Researcher: The target is adenylyl-sulfate kinase from Halobacteria: MILWLVGLSSAGKTTVGHELYKKIKRERNDVLFLDGDHLREVWGDDIGHTEKARYENGWRYCRLGKLLDDQGIHAVCCVLSLFKEHRQWNRQNLSSYFEVYLEVPMETLKRRDAKDLYARAERGEIENVVGVDIPFETPEDPDLVLENDDPPTDPDVLADRILDALPDDSPFP

The starting nanobody, numbered sequentially along its chain, is: QVQLQESGGGLVQAGGSLRLSCAASGNIDGIFSMGWYRQAPGKEREFVAAISWTGSTNYADSVKGRFTISRDNAKNTVYLQMNSLKPEDTAVYYCASPSTGYWGQGTQVTVSS

This is the structural model for those sequences.
Amino acid sequence: MILWLVGLSSAGKTTVGHELYKKIKRERNDVLFLDGDHLREVWGDDIGHTEKARYENGWRYCRLGKLLDDQGIHAVCCVLSLFKEHRQWNRQNLSSYFEVYLEVPMETLKRRDAKDLYARAERGEIENVVGVDIPFETPEDPDLVLENDDPPTDPDVLADRILDALPDDSPFP
Amino acid sequence: QVQLQESGGGLVQAGGSLRLSCAASGNIDGIFSMGWYRQAPGKEREFVAAISWTGSTNYADSVKGRFTISRDNAKNTVYLQMNSLKPEDTAVYYCASPSTGYWGQGTQVTVSS
């Protein structure tokens, strides 16, 4: 099963995804934790953050998910996943795909952003910020929506909600 | 090299409408997102609207429901339809392409009381 955690920067994807991965890893060894920043390091930092670069990088994430799925390896993927085309491809081409959208209001994301990334992008001081100058293609029909507004929910609780929402034929507890 | 050319600015009375255009030309390997920023005298530049190549949009709260961004990918052109204009909308409006880092020279919009 490929678990696809989608959300904007500062939504809590990696924190929730890591708790989810730990819960699954206790029961089985055939699961990977995939994080967008770590995968960029695996590529050798050869791909940037322009909209075109993000589109190309999104296909790398999708193809890796397919490689794992074809070999029966499970994954928790914590990715921004900007493009609906990539998520649609996953749903059509992966044998077991479960999409979780971590939804956080933009006002909350701005408060969480210690580097003032969103405000600087709104002033045009920086560019290539998804949710500002690059519109985010929000999931149209995710399998689960998790609201993670302030005060934030315990990542352990959110991870349990993901496990509880999985289909009855899921390979996970 | 990419060039962005704005047009359609001018003087309009409060409650009126204007349509801005931004034509992109030059050696573009596809423009994914394009948008508009504005700067009033003595104020910081602020985001107005953006549109992706697939038609997804984002608007500043101050313009939601009044402004509509659209695009014609065959012409590499983005439009900003500005309705119910207010004096506080008075600014120089800049077209920008985040994927290329290019900015237009700006077009003046003046909304009189």

Modeller: All structures and outcomes here are computed predictions about the interface, not measurements.

Researcher: The first trial combines F32K and A50Y. The binder's Phe32, in CDR1, rests against target Glu51, and its Ala50, in CDR2, against target Asp133 and Pro135. What is predicted for target engagement?

Modeller: Probably weaker engagement, so the starting design remains the current lead. The variant has no reliable pose. Tyrosine may be too bulky for alanine's space, but the two edits can't be separated.

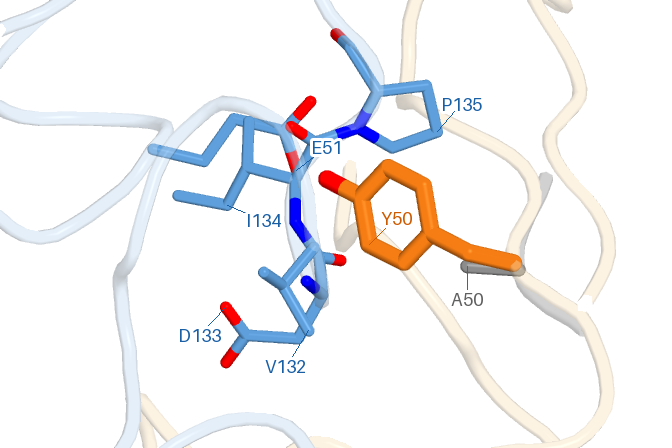
A50Y overlaid on the earlier pose near target Asp133 and Pro135, with the old side chain gray, the new one orange and target residues blue. Throughout, dashed lines are the polar contacts of just the one model drawn; some don't hold up in repeat predictions, and the text doesn't count them.

Researcher: Consider T54S with S99V. Thr54 in CDR2 hydrogen-bonds to target Glu137, while Ser99 in CDR3 grazes target Thr50, Glu51 and Asn128. Does the pair raise, lower or preserve predicted binding?

Modeller: It lowers it, and the binder's placement becomes uncertain. Serine keeps the hydroxyl but may hold it less firmly than threonine, or branched valine may crowd CDR3.

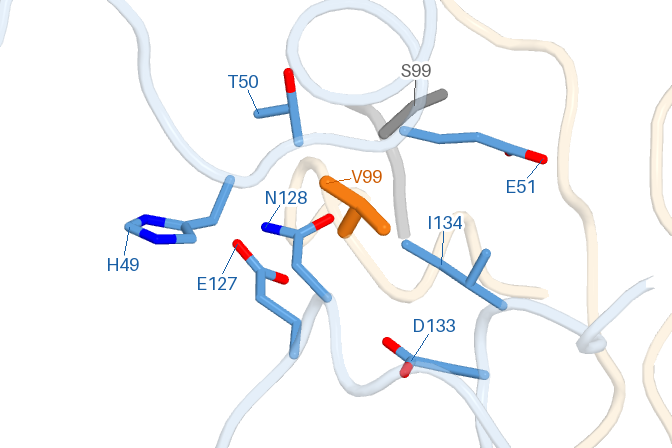
S99V overlaid on the earlier pose near target Thr50, Glu51 and Asn128.

Researcher: A50G alone removes the methyl group lying against target Asp133 and Pro135. Is binding lost?

Modeller: Yes, predicted binding declines, with no dependable pose. That methyl probably fills a small space against the target, and glycine may also loosen the binder's strand.

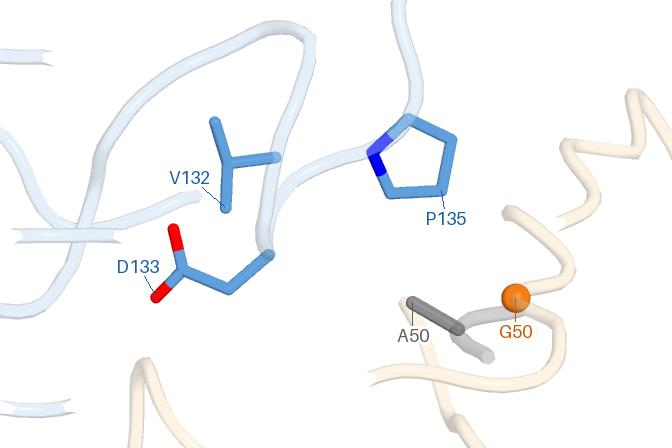
A50G beside target Val132, Asp133 and Pro135.

Researcher: Next come A50Q, T57W and P98T. Ala50 meets target Asp133 and Pro135, Thr57 in CDR2 brushes Pro135, and Pro98 in CDR3 leans on target Asp133 and Ile134. Do these edits strengthen the binder's hold?

Modeller: No, predicted binding gets weaker, and no clear arrangement emerges. Two side chains grow near the same target loop while CDR3 loses a rigid proline. Any of these could be responsible.

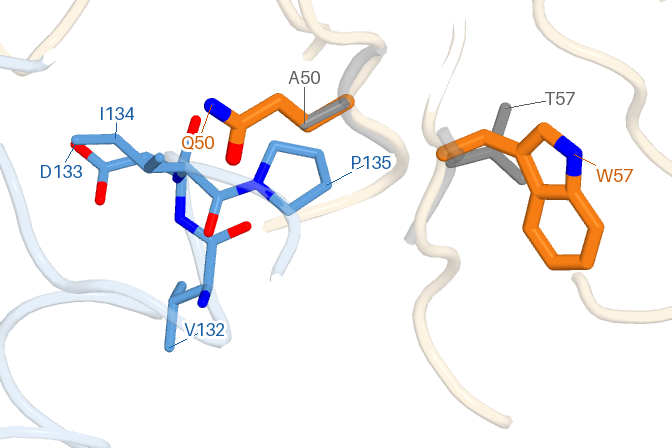
A50Q and T57W overlaid on the earlier pose beside target Val132 to Pro135.

Researcher: Ser33 in CDR1 hydrogen-bonds to target Glu51 through both backbone and side chain. Ser56 in CDR2 just reaches target Pro135 and Glu137. How should a variant with S33H and S56G rank against the current lead?

Modeller: Below it in predicted binding, without a trustworthy pose. A small hydroxyl suits a nearby carboxylate, and histidine's ring may not fit the same geometry, though glycine could also contribute.

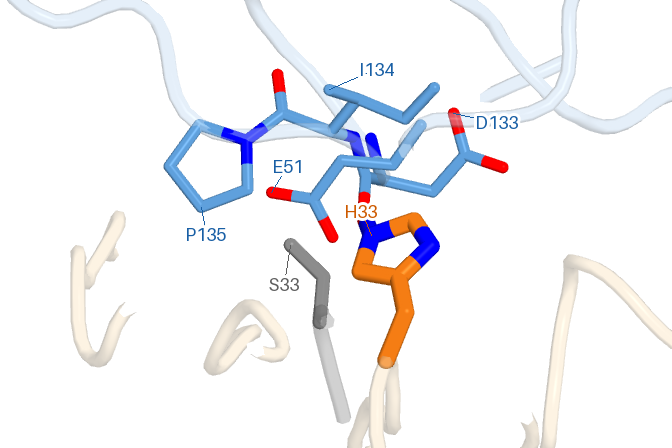
S33H near target Glu51, Asp133 and Pro135.

Researcher: Now F32L and S99G. Phe32 lies against target Glu51, and Ser99 skims target Thr50, Glu51 and Asn128. What is the predicted effect on engagement?

Modeller: Probably stronger engagement, and this becomes the current lead. Leu32 contacts target Glu51 and Lys52, while the Gly99 backbone hydrogen-bonds to target Glu127 and Asn128. Leucine may suit the aliphatic stems of those charged side chains, and glycine may let CDR3 approach more closely. Neither edit can take sole credit.

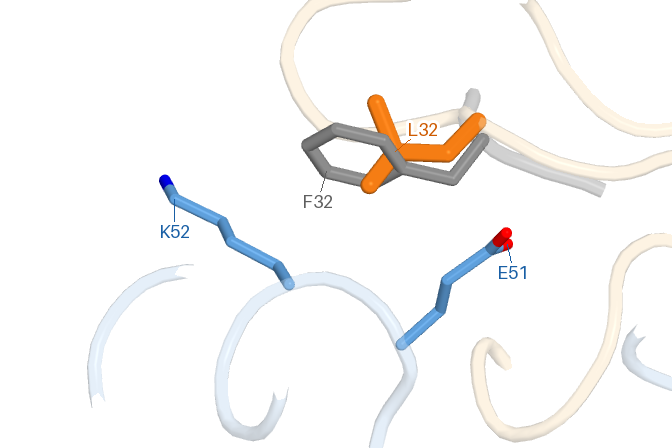
F32L beside target Glu51 and Lys52.

Researcher: Consider P98I, replacing the proline that sits against target Asp133 and Ile134. Does predicted binding rise, fall or hold?

Modeller: It falls. Ile98 keeps the Asp133 contact but loses Ile134, although the binder's framework Phe47 now also reaches Asp133. Proline's ring probably shapes CDR3 in a way that a larger hydrophobic side chain cannot.

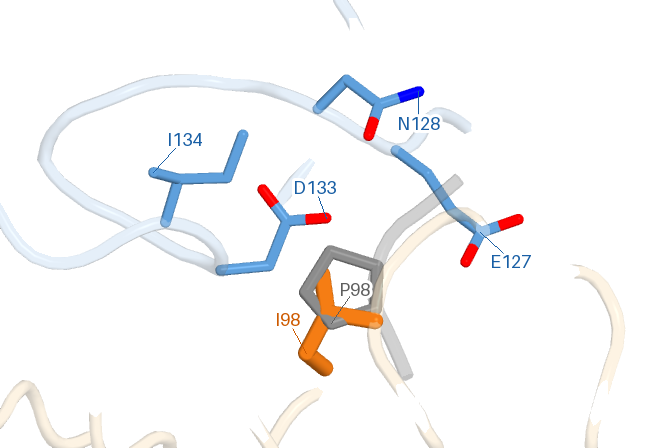
P98I near target Asp133 and Ile134.

Researcher: S56V changes a serine that only brushes target Pro135 and Glu137. Is binding lost?

Modeller: Yes, it is predicted to decline. Val56 makes fuller contact with both residues, so added contact alone isn't enough. A nonpolar group beside Glu137 might hinder that carboxylate's hydration, but the contacts don't settle the cause.

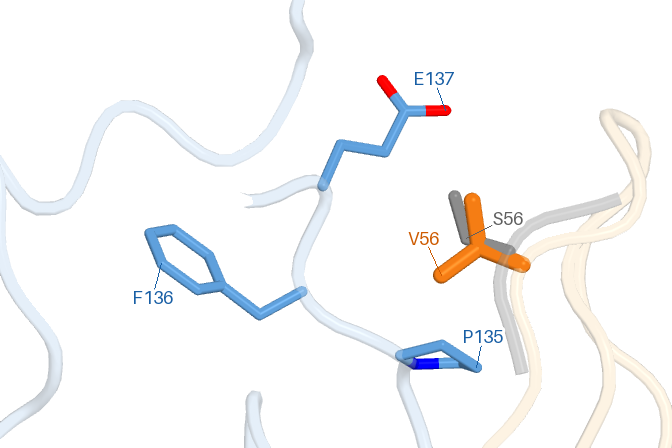
S56V beside target Pro135, Phe136 and Glu137.

Researcher: Take L32H, T54R and G99K together. Leu32 touches target Glu51 and Lys52, Thr54 hydrogen-bonds to target Glu137, and the Gly99 backbone bonds to target Glu127 and Asn128. Does the hold strengthen?

Modeller: No, predicted binding gets much weaker, and the pose is unresolved. Positive charges might seem suited to these glutamates, but long side chains probably can't reproduce the close hydrogen bonds of threonine and glycine. The individual effects remain unknown.

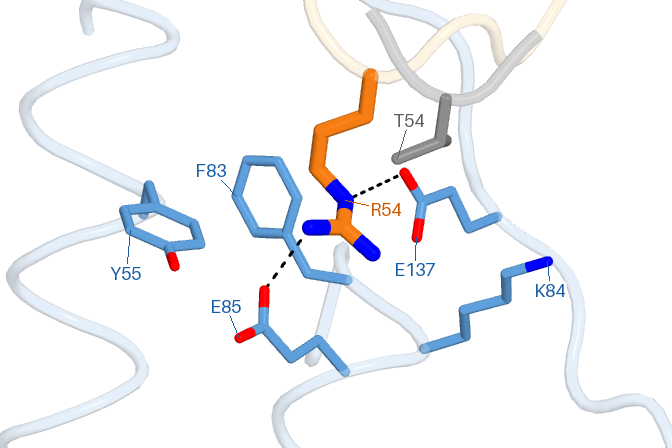
T54R near target Tyr55, Phe83 and Glu137.

Researcher: Ser97 in CDR3 makes only marginal contact with target Glu127. Where should S97G rank against the current lead?

Modeller: Above it in predicted binding, so S97G is carried forward. Gly97 is just as marginal to Glu127, and the contacts don't explain the gain. Extra backbone freedom may help the neighbouring Pro98 and Gly99 settle.

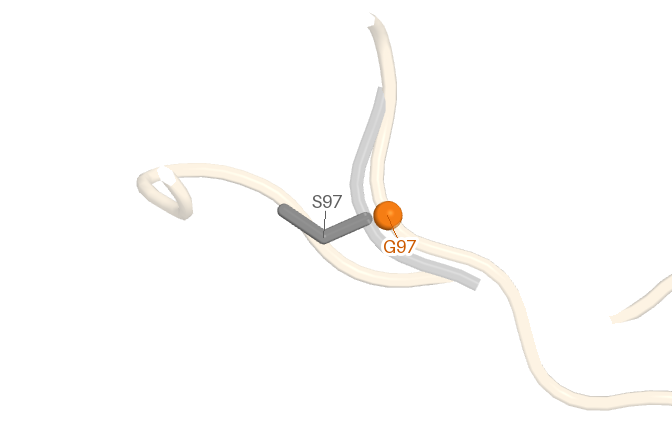
S97G, with no target residue close enough to be drawn.

Researcher: This trial makes three CDR2 edits: S52N, W53L and S56V. The binder's Ser52 rests on target Pro135, Trp53 grazes target Phe83, and Ser56 grazes Pro135 and Glu137. What is predicted for engagement?

Modeller: Probably stronger engagement, and all three enter the current lead. Asn52 keeps Pro135 and adds a hydrogen bond to target Glu137. Val56 lies against Pro135, and Leu53 has no persistent target contact.

The interface also shifts. The binder's Asn58 gains contact with target Val132, and its Asp61 forms a salt bridge with target Lys110 while nearing the like-charged Glu122. The binder's Tyr37 and Arg45 let go of target Gly124, and Pro98 leaves Ile134. Asparagine's longer reach is a plausible contributor, especially as S56V alone was unfavorable, but this trial doesn't isolate it.

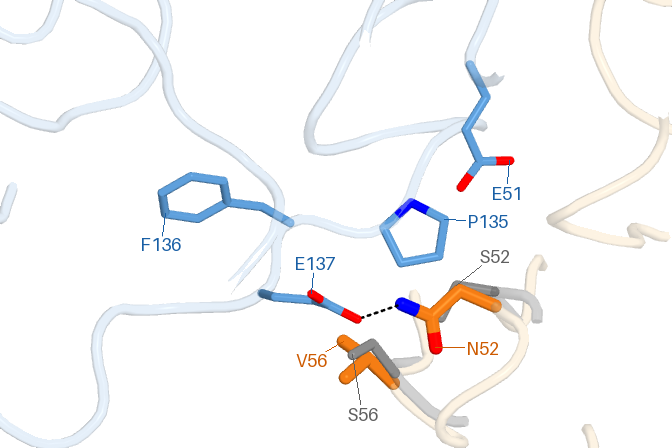
S52N and S56V beside target Pro135, Phe136 and Glu137.

Researcher: Consider A50R, at the alanine against target Asp133 and Pro135. Does it raise, lower or preserve predicted binding?

Modeller: It lowers it sharply, leaving no credible pose. Arginine could in principle pair with Asp133, but there is probably no room. Since glycine also fared worse, the site appears to need a side chain, but a very small one.

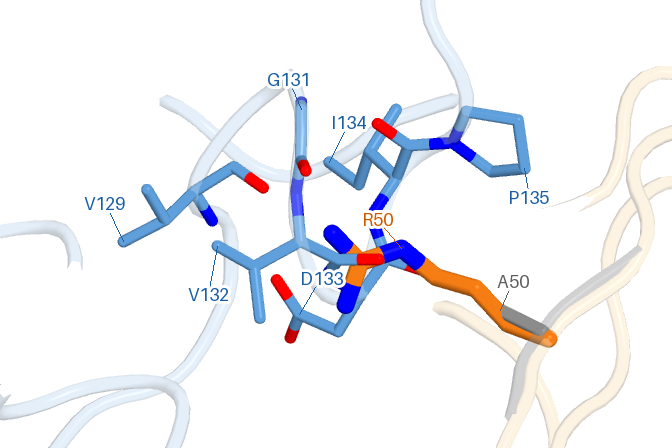
A50R overlaid on the earlier pose near target Val132, Asp133 and Pro135.

Researcher: In the current lead, Leu32 contacts target Glu51 and Val56 contacts target Pro135. Is binding lost with L32F and V56T?

Modeller: Yes, predicted binding declines. Phe32 spreads across target Glu51, Lys52, Tyr55 and Phe83, Thr56 keeps Pro135, and the binder's Arg45 regains its hydrogen bond to the Gly124 backbone. Those contacts don't account for the drop. The ring may shift CDR1, or threonine's hydroxyl may suit proline's nonpolar surface less well.

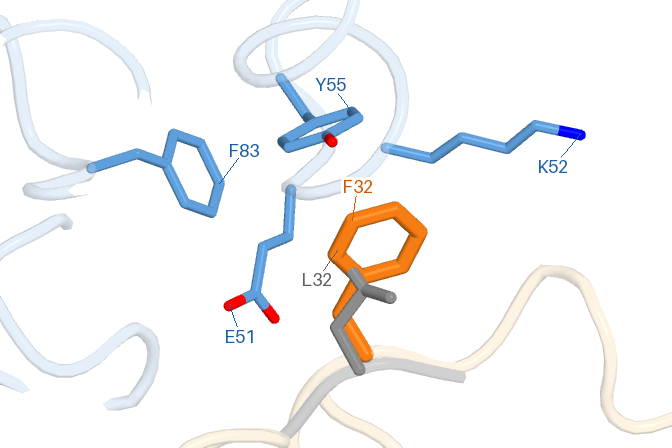
L32F among target Glu51, Lys52, Tyr55 and Phe83.

Researcher: Next are A50P and T54A. Ala50 sits against target Asp133 and Pro135, and Thr54 hydrogen-bonds to target Glu137. Do they strengthen the hold?

Modeller: No, predicted binding gets far weaker, with no well-defined pose. Alanine at 54 has no hydroxyl to offer Glu137, and proline at 50 may distort the binder's strand. Either or both could matter.

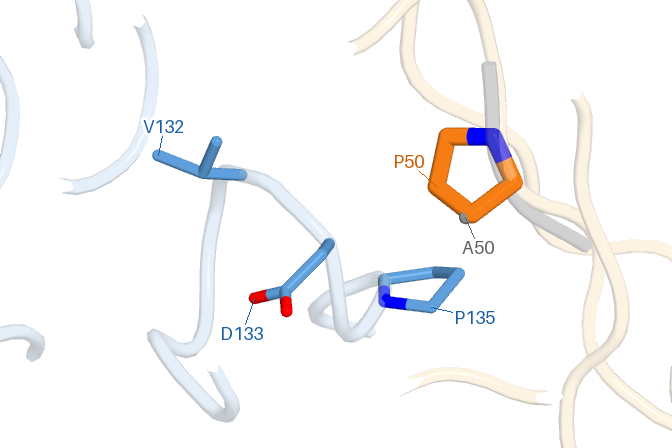
A50P beside target Val132, Asp133 and Pro135.

Researcher: Now D29S, L32F and S33G, all in CDR1. Asp29 by now only grazes target Lys52, Leu32 rests on target Glu51, and Ser33 hydrogen-bonds to Glu51. How should this variant rank against the current lead?

Modeller: Far below it in predicted binding. Ser29 makes no lasting contact, Phe32 reaches target Glu51, Lys52 and Tyr55, and Gly33 retains only a faint contact with Glu51. Losing the Ser33 hydrogen bonds is a likely cause, though the other edits may share the cost.

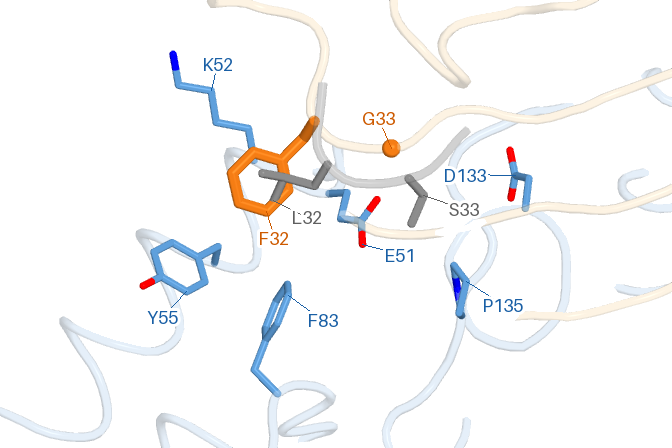
L32F and S33G near target Glu51, Lys52 and Tyr55.

Researcher: N52S reverts the binder's Asn52, which touches target Pro135 and hydrogen-bonds to target Glu137. What is the predicted consequence for engagement?

Modeller: Probably weaker engagement. Ser52 keeps Pro135 but loses the bond to Glu137, presumably because it is too short. This single edit supports a real contribution from asparagine to the earlier predicted gain.

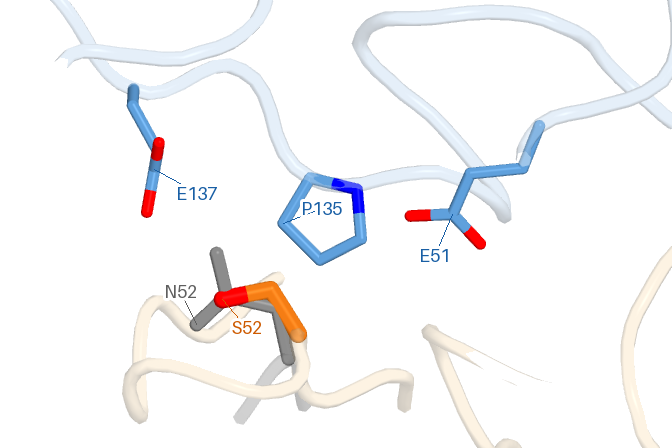
N52S near target Pro135 and Glu137.

Researcher: Consider S33R with T54P. Ser33 hydrogen-bonds to target Glu51, and Thr54 to target Glu137. Does predicted binding rise, fall or hold?

Modeller: It falls steeply, and the binder can't be placed reliably. Both glutamates lose their hydroxyl partners at once. Arginine may be too long to substitute, and proline cannot donate a hydrogen bond, but their shares can't be separated.

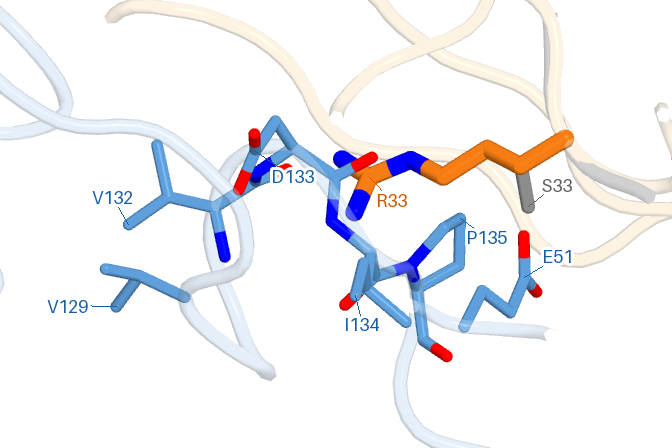
S33R overlaid on the earlier pose near target Glu51, Asp133 and Pro135.

Researcher: Leu32 lies against target Glu51, and the binder's Ile51, in CDR2, skims target Pro135. Is binding lost with L32K and I51V?

Modeller: Yes, predicted binding declines greatly. Lys32 only brushes Glu51 and forms no salt bridge, while Val51 stays marginal to Pro135. Lysine may give up leucine's nonpolar contact and be repelled by target Lys52. The smaller valine could also weaken the internal support of CDR2.

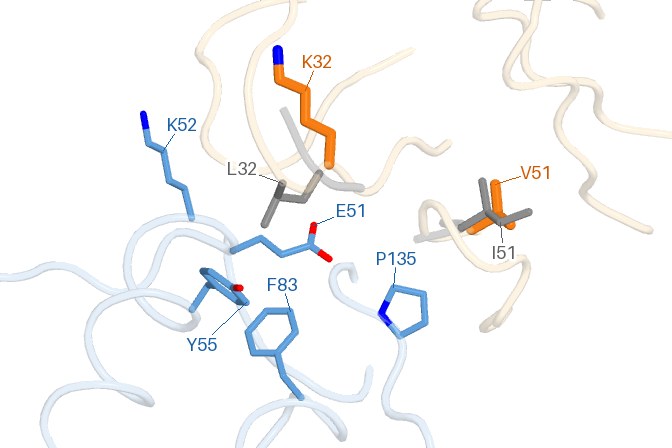
L32K and I51V near target Glu51, Lys52 and Pro135.

Researcher: Which design is best overall?

Modeller: The one carrying F32L, S52N, W53L, S56V, S97G and S99G. Its predicted binding is far better than the starting design's, and its modelled interface is confident. Its sequence is: QVQLQESGGGLVQAGGSLRLSCAASGNIDGILSMGWYRQAPGKEREFVAAINLTGVTNYADSVKGRFTISRDNAKNTVYLQMNSLKPEDTAVYYCAGPGTGYWGQGTQVTVSS

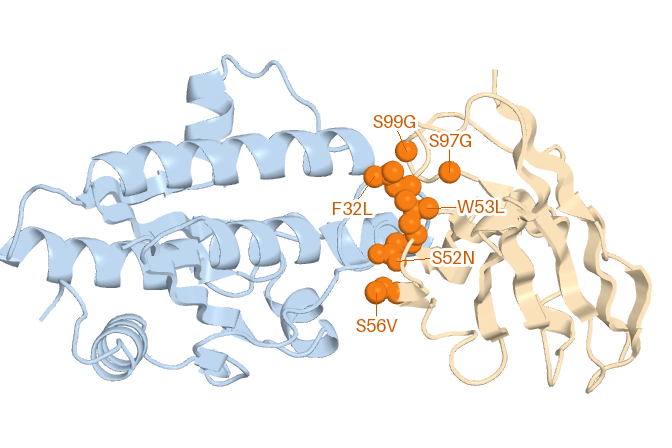
The whole final complex, with the target pale blue, the binder pale orange and side chains that differ from the start as orange spheres.

Researcher: What does this target want from a binder?

Modeller: The predictions favor compact hydrogen-bond donors facing its glutamates: Ser33 for target Glu51, and Asn52 and Thr54 for target Glu137. Around target Asp133 and Pro135, they favor a close nonpolar fit, with alanine at binder position 50 and proline at 98. Glycine is favored at 97. Leu32 against Glu51, Val56 against Pro135 and Gly99 bonding to target Glu127 also belong to the best design, but they helped only as parts of combined edits, and Val56 alone was unfavorable.

The rest of the modelled interface was never edited. The binder's Phe47 makes a backbone hydrogen bond with target Glu122 and lies against Val132 and Asp133. Its Tyr37 bonds to Asp133, Asn58 to the backbone of Gly131 and Val132, and Asp61 pairs with Lys110.

The predictions argue against enlarging or removing the side chain at binder position 50, and against giving up the hydroxyls at 33 and 54. Although this surface is acidic, every variant that introduced lysine or arginine fared worse, and extra contact from phenylalanine at 32 never came with a gain. Close fit and well-placed hydrogen bonds appear to matter more than added charge or bulk.